# Minibinder variants against a Prolixibacter stress responsive alpha/beta barrel protein

The binder covered a mainly helical surface of this barrel protein, where hydrophobic side chains lay among acidic and basic ones, beside a strand. The binder had 84 residues and met the target with two helices and a loop.

Target: MINHTVLFKMKDFDSSSAKKEAIEKLTAALLNLKNEISELKHIEVNQHYTLDAPSFDICLVTHFENIDDLDVYRVHPEHLKVIDLVKELTTERAAVDFNF

Starting binder: QNNSSSFSEEEFDSEEDFLRLLERTMRREARKKLKEAKSPEGRARVKREVEARLDEAEELLAKRGYDVEEVRAVAEAIMAVFSQ

Co-folded model of the target and the binder:
């Protein structure tokens, strides 16, 4: 199986309430991908234990049977919509893919 | 094992990289689903599903400023799978 793990750093927001709302919005959008993309076998979205994270705010973990299914996910229209939201809300992205 | 943690600051490096992946991926998936379909109705359903996904992708890519002619060429290349 393939693990696709992604870290996001949120943009600066006017308040901690605004940042929390943005994290919740992005989290909901990410979790909804499981409903739309059958190749996505498992999804976890977790936030840093404080809103004032020194490096990254969100950890996304996704599972796929193989690399072909990861590619289907990456080009999926629902995933493209989430990419737009990521661009709106975040400033940094890091990713790692590995077999397990 | 693919360890790509910092190679891509964005999801995709260019429009060409995305379109190349889109074409390769969708052609492979269309051929796989056609092989699994055992009836004319099943094959027609696969065609409709691929058409619907491509229509949505074309709309989204146009909003993102992709070249309309290039996107249509990719969609036509994918749909050519159903002309055999």
């Amino acid at each position: 199986m393939i693990n696709h793990t992604v870290l996001f750093k949120m943009k600066d927001f006017d308040s901690s309430s605004a940042k929390k709302e943005a994290i919740e919005k992005l989290t909901a959008a990410l979790l909804n991908l499981k409903n739309e993309i059958s190749e996505l076998k498992h999804i976890e979205v977790n936030q840093h234990y404080t809103l004032d994270a020194p490096s990254f705010d969100i950890c996304l973990v996704t599972h796929f049977e193989n690399i072909d299914d990861l590619d289907v996910y990456r080009v999926h229209p629902e995933h493209l919509k989430v990419i737009d939201l990521v661009k709106e809300l975040t400033t940094e992205r890091a990713a790692v893919d590995f077999n397990f | 094992q693919n360890n790509s943690s910092s190679f891509s600051e964005e999801e995709f490096d260019s429009e060409e990289d995305f379109l190349r992946l889109l074409e390769r991926t969708m052609r492979r998936e269309a051929r796989k689903k056609l092989k699994e379909a055992k009836s004319p109705e099943g094959r027609a359903r696969v065609k409709r599903e691929v058409e619907a996904r491509l229509d949505e992708a074309e709309e989204l890519l146009a909003k993102r400023g992709y070249d309309v002619e290039e996107v249509r060429a990719v969609a036509e290349a994918i749909m050519a799978v159903f002309s055999q």

All structures and binding effects were computed, not measured, and may be mistaken. Each variant was compared with the parent, the best design up to that point. Residues belong to the binder unless marked as the target's.

1. p.Gln1Ser + p.Arg53Tyr. Gln1 had no stable target contact, and Arg53 grazed target Val72, His76 and Pro77. The modelled interface held level, and the parent stayed. Tyr53 lay against target His76 and Pro77 and hydrogen-bonded to the Val75 backbone, without evident benefit.

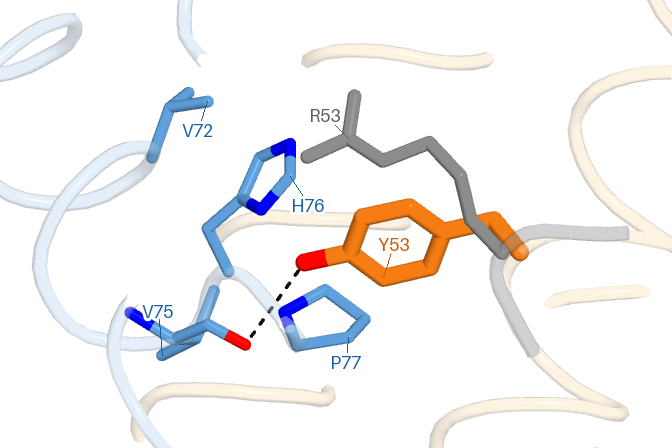
p.Arg53Tyr beside target Val72, Val75, His76 and Pro77, with the old side chain gray, the new one orange and target residues blue. Throughout, dashed lines are the polar contacts of just the one model drawn; the text counts only contacts that most of the models share.

2. p.Gln1Tyr + p.Glu11Asp. Gln1 was off the interface, while loop residue Glu11 formed salt bridges with target Arg74 and Arg93 and touched Ile83. Predicted binding was about the same, leaving the parent in place. The pose shifted and the shorter Asp11 only brushed target Arg93, suggesting that those bridges were dispensable.

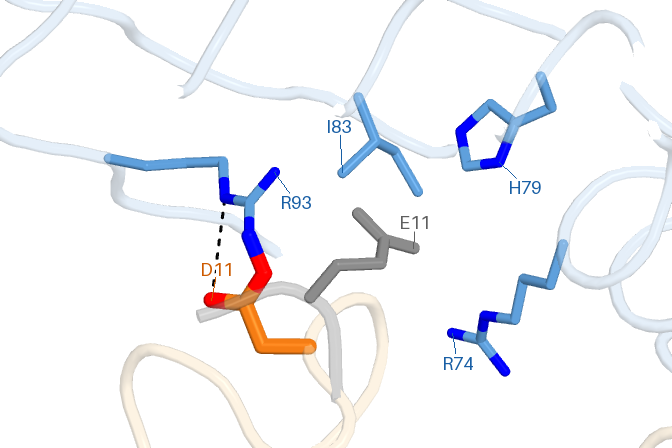
p.Glu11Asp with target Arg74, His79, Ile83 and Arg93.

3. p.Ser8Ala + p.Phe18Gln. Ser8 skimmed target Arg93; Phe18, in the first helix, rested on target Val75 and Leu80. The variant was predicted to bind worse and was dropped. The binder moved, Ala8 lost contact and Gln18 scarcely reached the target. A polar amide was probably a poor cover for that hydrophobic patch.

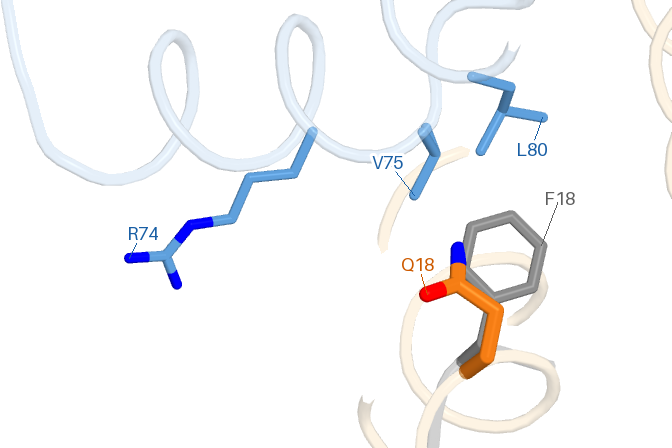
p.Phe18Gln with target Arg74, Val75 and Leu80.

4. p.Phe18Tyr + p.Glu56Gln. Phe18 covered target Val75 and Leu80. Glu56, in the second helix, touched target Pro77 and paired with Lys81 near the like-charged Glu78. Little changed in predicted binding, so the parent remained. Tyr18 kept the ring's packing, probably what mattered, and hydrogen-bonded to the target Val75 backbone. Gln56 traded the salt bridge for a hydrogen bond to target Glu78.

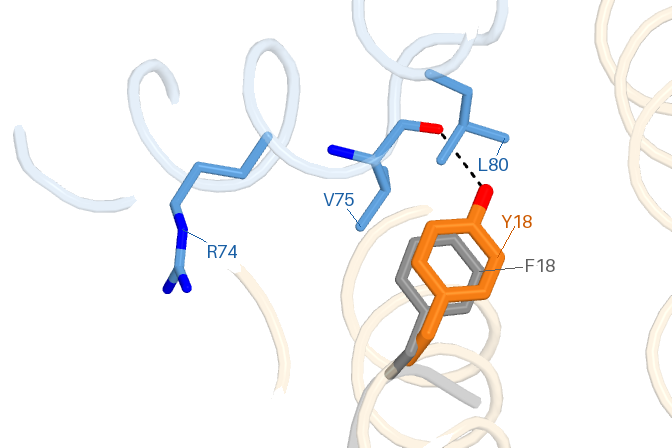
p.Phe18Tyr with target Arg74, Val75 and Leu80.

5. p.Gln1Ile + p.Glu10Asp. Gln1 made no lasting contact, and Glu10 only brushed target Lys87 and Arg93. The modelled interface was essentially unchanged, as was the parent. Asp10 still grazed target Arg93, and both positions seemed peripheral.

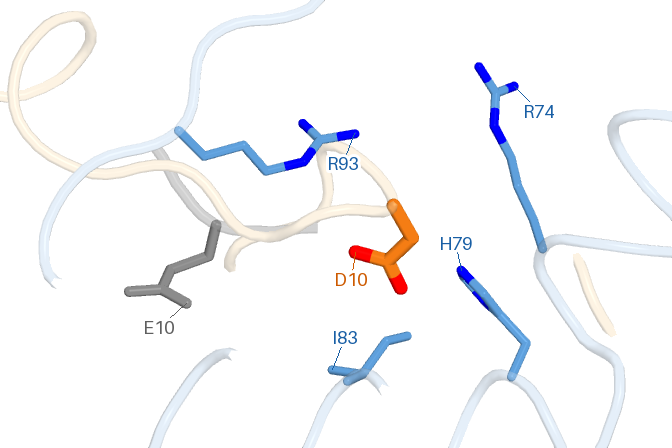
p.Glu10Asp with target Arg74, His79, Ile83 and Arg93, the old binder laid onto the new pose.

6. p.Phe12Val + p.Arg64Tyr. Phe12 leaned on target Arg74; Arg64 formed a salt bridge with target Asp84, close to the positive Lys87. The variant was predicted to bind about as well and was not adopted. Val12 lost contact, but Tyr64 packed against target Leu80 and Asp84, and Leu61 reached target Leu80. The added packing may have offset the losses.

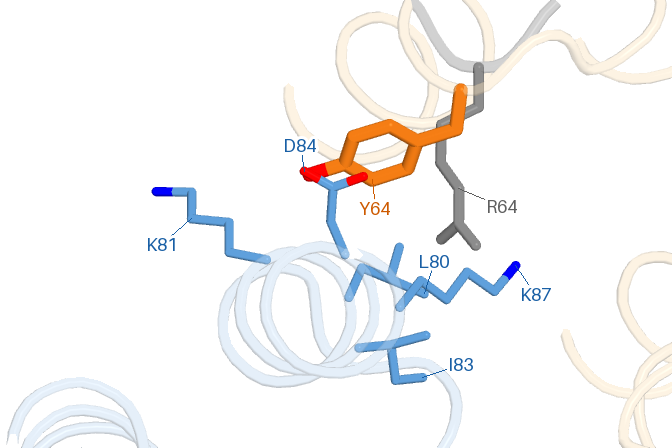
p.Arg64Tyr with target Leu80, Lys81, Ile83, Asp84 and Lys87.

7. p.Leu21His + p.Glu56Trp. Leu21 nestled against target Asp71, Arg74 and Val75, and Glu56 met target Pro77 and Lys81. The modelled interface deteriorated sharply, and the parent stood. In a shifted pose, His21 hardly touched target Val75, while Trp56 lay on target Glu36, His76 and Glu78. Lost hydrophobic packing, the bulky indole or both could have been responsible.

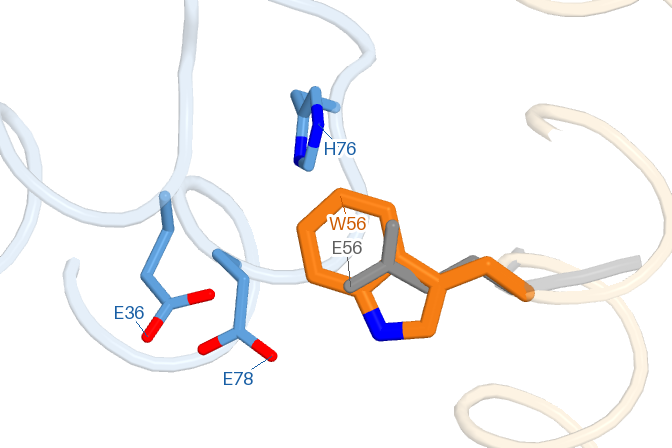
p.Glu56Trp with target Glu36, His76 and Glu78, the old binder laid onto the new pose.

8. p.Asn3Glu + p.Phe18Asn. Asn3 had no regular target partner, whereas Phe18 sat on target Val75 and Leu80. Predicted binding was worse, and the pair was discarded. Neither new residue held a contact, and the pose moved. A new salt bridge from Arg24 to target Asp71 apparently could not make up for the missing ring.

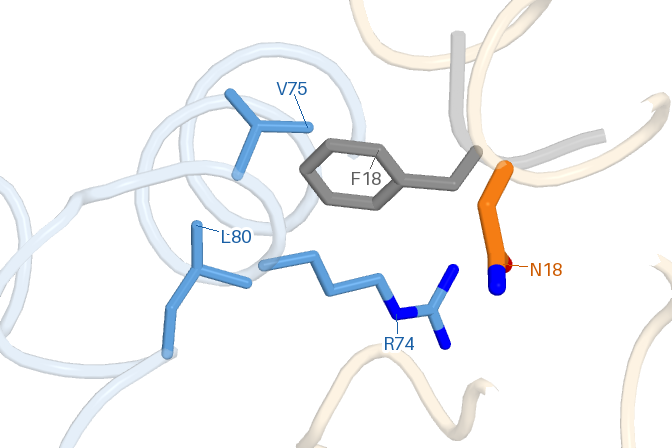
p.Phe18Asn with target Arg74, Val75 and Leu80.

9. p.Arg28Asn + p.Arg64His. Arg28 held target Asp68 through packing, a salt bridge and a backbone hydrogen bond; Arg64 paired with target Asp84. This variant was predicted to bind far worse and was set aside. The binder shifted, Asn28 lost contact and His64 merely packed against target Asp84. Since Tyr64 had been tolerated, Arg28 was the likelier loss, though it was not isolated.

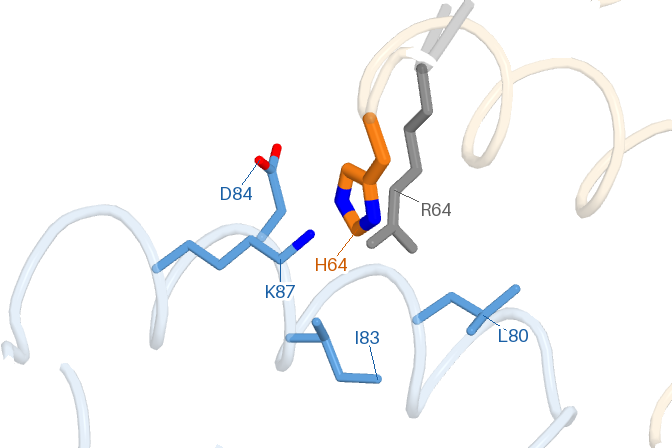
p.Arg64His with target Leu80, Ile83, Asp84 and Lys87.

10. p.Ser6Ala + p.Arg28Glu. Ser6 just reached target Ala95, and Arg28 gripped target Asp68. The modelled interface deteriorated greatly, so the parent was retained. Ala6 made no contact, and Glu28 put a negative charge beside target Asp68. Turning attraction into repulsion probably did most of the damage.

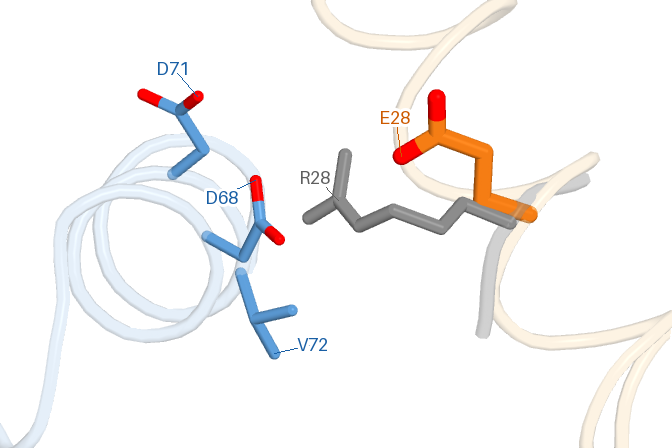
p.Arg28Glu with target Asp68, Asp71 and Val72.

11. p.Gln1Lys + p.Glu11Met. Gln1 was free of the target, while Glu11 bridged target Arg74 and Arg93. No real change in binding was predicted, and the parent stayed. Met11 lay along target Ile83, Lys87 and Arg93, suggesting that this position did not need a charge.

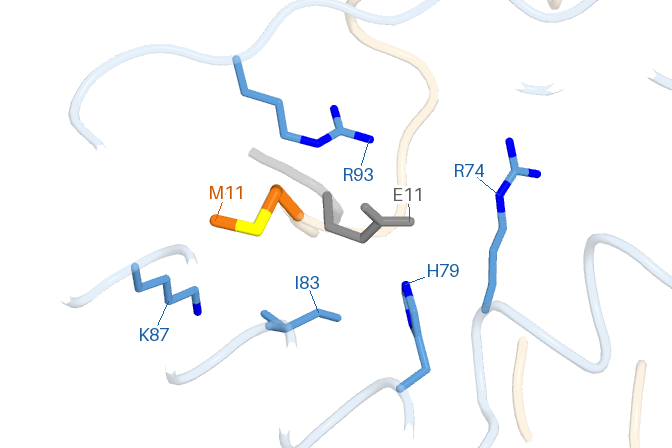
p.Glu11Met with target Arg74, His79, Ile83, Lys87 and Arg93.

12. p.Gln1Tyr + p.Glu56Met. Gln1 had no steady partner; Glu56 sat on target Pro77, between Glu78 and Lys81. The modelled interface neither improved nor deteriorated appreciably, and the parent was kept. Met56 retained only the proline contact, so losing an attraction and a repulsion together may have balanced out.

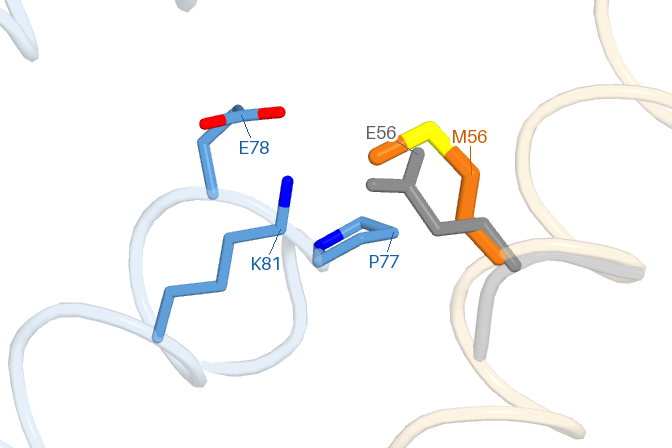
p.Glu56Met with target Pro77, Glu78 and Lys81.

13. p.Glu9Asp + p.Ala57Val. Glu9 grazed target Arg93, and Ala57, in the second helix, scarcely reached target Pro77. The variant was predicted to bind better and became the parent. Asp9 touched target Glu92, and Val57 packed against target Pro77. Elsewhere, Arg24 paired with target Asp71, while Glu56 lost its bridge to target Lys81. Fuller hydrophobic cover of the proline plausibly helped, but neither mutation was tested alone.

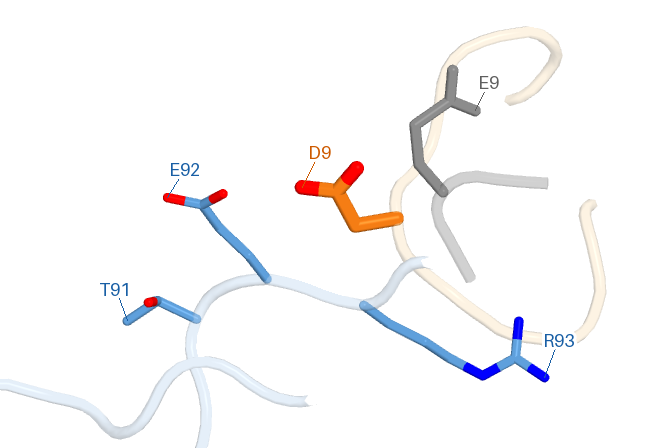
p.Glu9Asp with target Thr91, Glu92 and Arg93.

14. p.Glu29Leu + p.Val50Ile. Glu29 touched target Val72 near the acidic Glu39 and Asp69; Val50 had no stable target contact. The modelled interface improved, and both mutations were carried forward. Leu29 kept the valine contact without the like-charge repulsion, a likely benefit, and Met26 now packed against target Val75. Ile50 stayed off the target, although an indirect contribution remained possible.

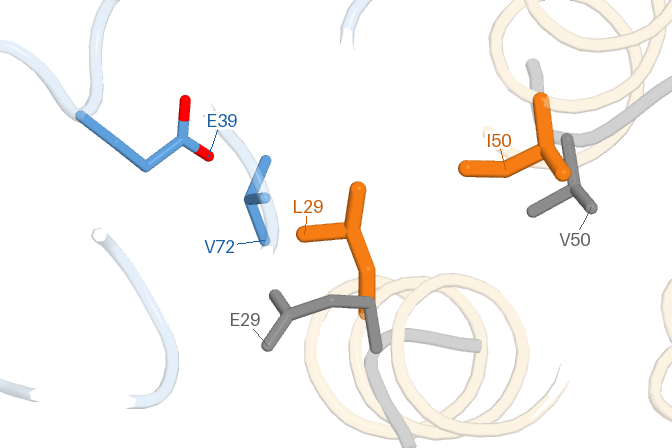
p.Glu29Leu + p.Val50Ile with target Glu39 and Val72.

15. p.Glu10Lys + p.Met26Arg. Glu10 had no steady contact in this parent, and Met26 rested on target Val75. Much worse binding was predicted, and the variant was dropped. Lys10 made a backbone hydrogen bond to target Arg93, but Arg26 lost contact and Val57 left target Leu80. Reduced hydrophobic packing may have been the cause, as may added positive charge near the target's arginine.

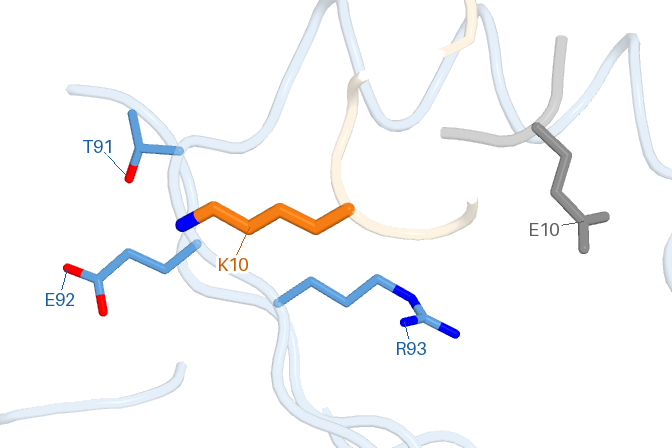
p.Glu10Lys with target Thr91, Glu92 and Arg93, the old binder laid onto the new pose.

16. p.Phe18Ile + p.Leu21Val. Phe18 covered target Val75 and Leu80, and Leu21 met target Asp71, Arg74 and Val75. The modelled interface deteriorated severely, leaving the parent unchanged. The pose shifted, Ile18 lost contact and Val21 no longer reached target Arg74. Both remained hydrophobic, so size and shape evidently mattered too.

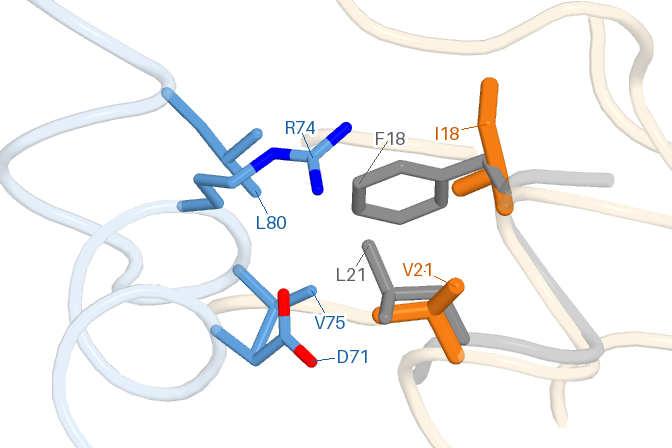
p.Phe18Ile + p.Leu21Val with target Asp71, Arg74, Val75 and Leu80.

17. p.Asp9Glu + p.Thr25Ile. Asp9 had no stable contact in this parent; Thr25 sat against target Asp71, Val72 and Val75. The pair was predicted to bind worse and was not kept. Glu9 brushed the target around Arg93, and Ile25 added target Asp68 to the threonine's partners. The contacts did not explain the decline, though a larger nonpolar group may have suited the aspartates poorly.

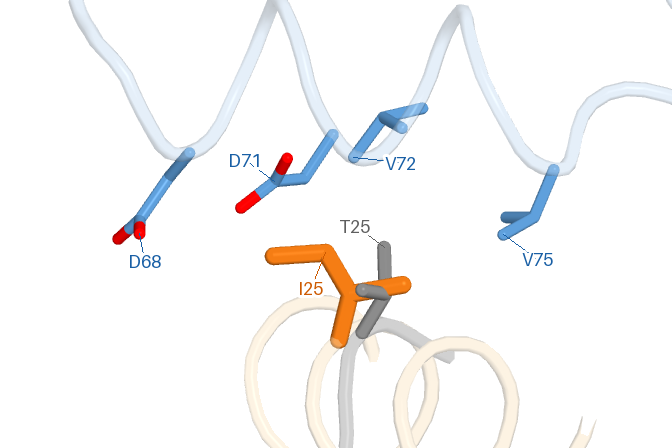
p.Thr25Ile with target Asp68, Asp71, Val72 and Val75.

18. p.Phe12Tyr + p.Arg64Ile. Phe12 now leaned on target Lys87. Arg64 paired with target Asp84, packed against Leu80 and hydrogen-bonded to its backbone. The modelled interface deteriorated, and the parent stayed. Neither new residue kept a contact. Isoleucine probably lacked the reach of arginine or tyrosine at position 64.

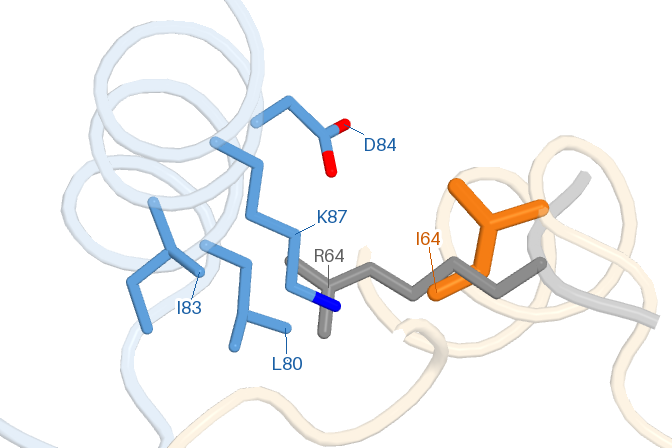
p.Arg64Ile with target Leu80, Ile83, Asp84 and Lys87.

The best design was variant 14, carrying p.Glu9Asp + p.Glu29Leu + p.Val50Ile + p.Ala57Val. It was predicted to bind far better than the starting binder, with a confidently modelled interface.

Final binder: QNNSSSFSDEEFDSEEDFLRLLERTMRRLARKKLKEAKSPEGRARVKREIEARLDEVEELLAKRGYDVEEVRAVAEAIMAVFSQ

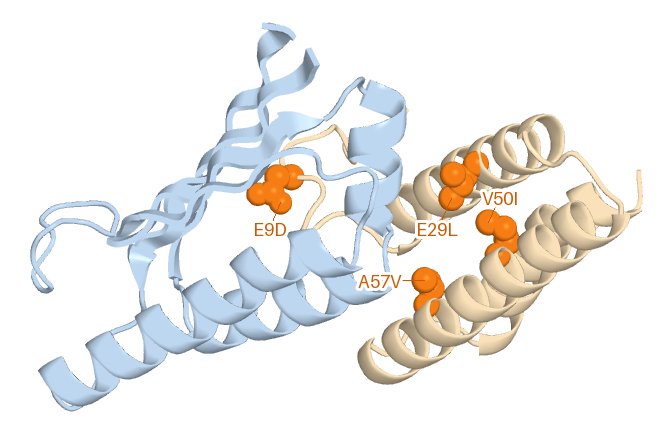
The final complex, with the target pale blue, the binder pale orange and side chains that differ from the start as orange spheres.

Mutations came in pairs, so individual preferences were inferred. The predictions favored hydrophobic cover of target Val72, Val75, Pro77 and Leu80: an aromatic ring at binder position 18, leucine at 21 and 29, methionine at 26 and valine at 57. Around this core they favored Arg28 against target Asp68, the small Thr25, and arginine or tyrosine at 64 to reach target Leu80 and Asp84. Positions 1 and 11 were tolerant, and 56 accepted glutamine or methionine. The predictions argued against acids at 28 and 29, facing the target's acidic residues, and against polar or shorter replacements in the hydrophobic core.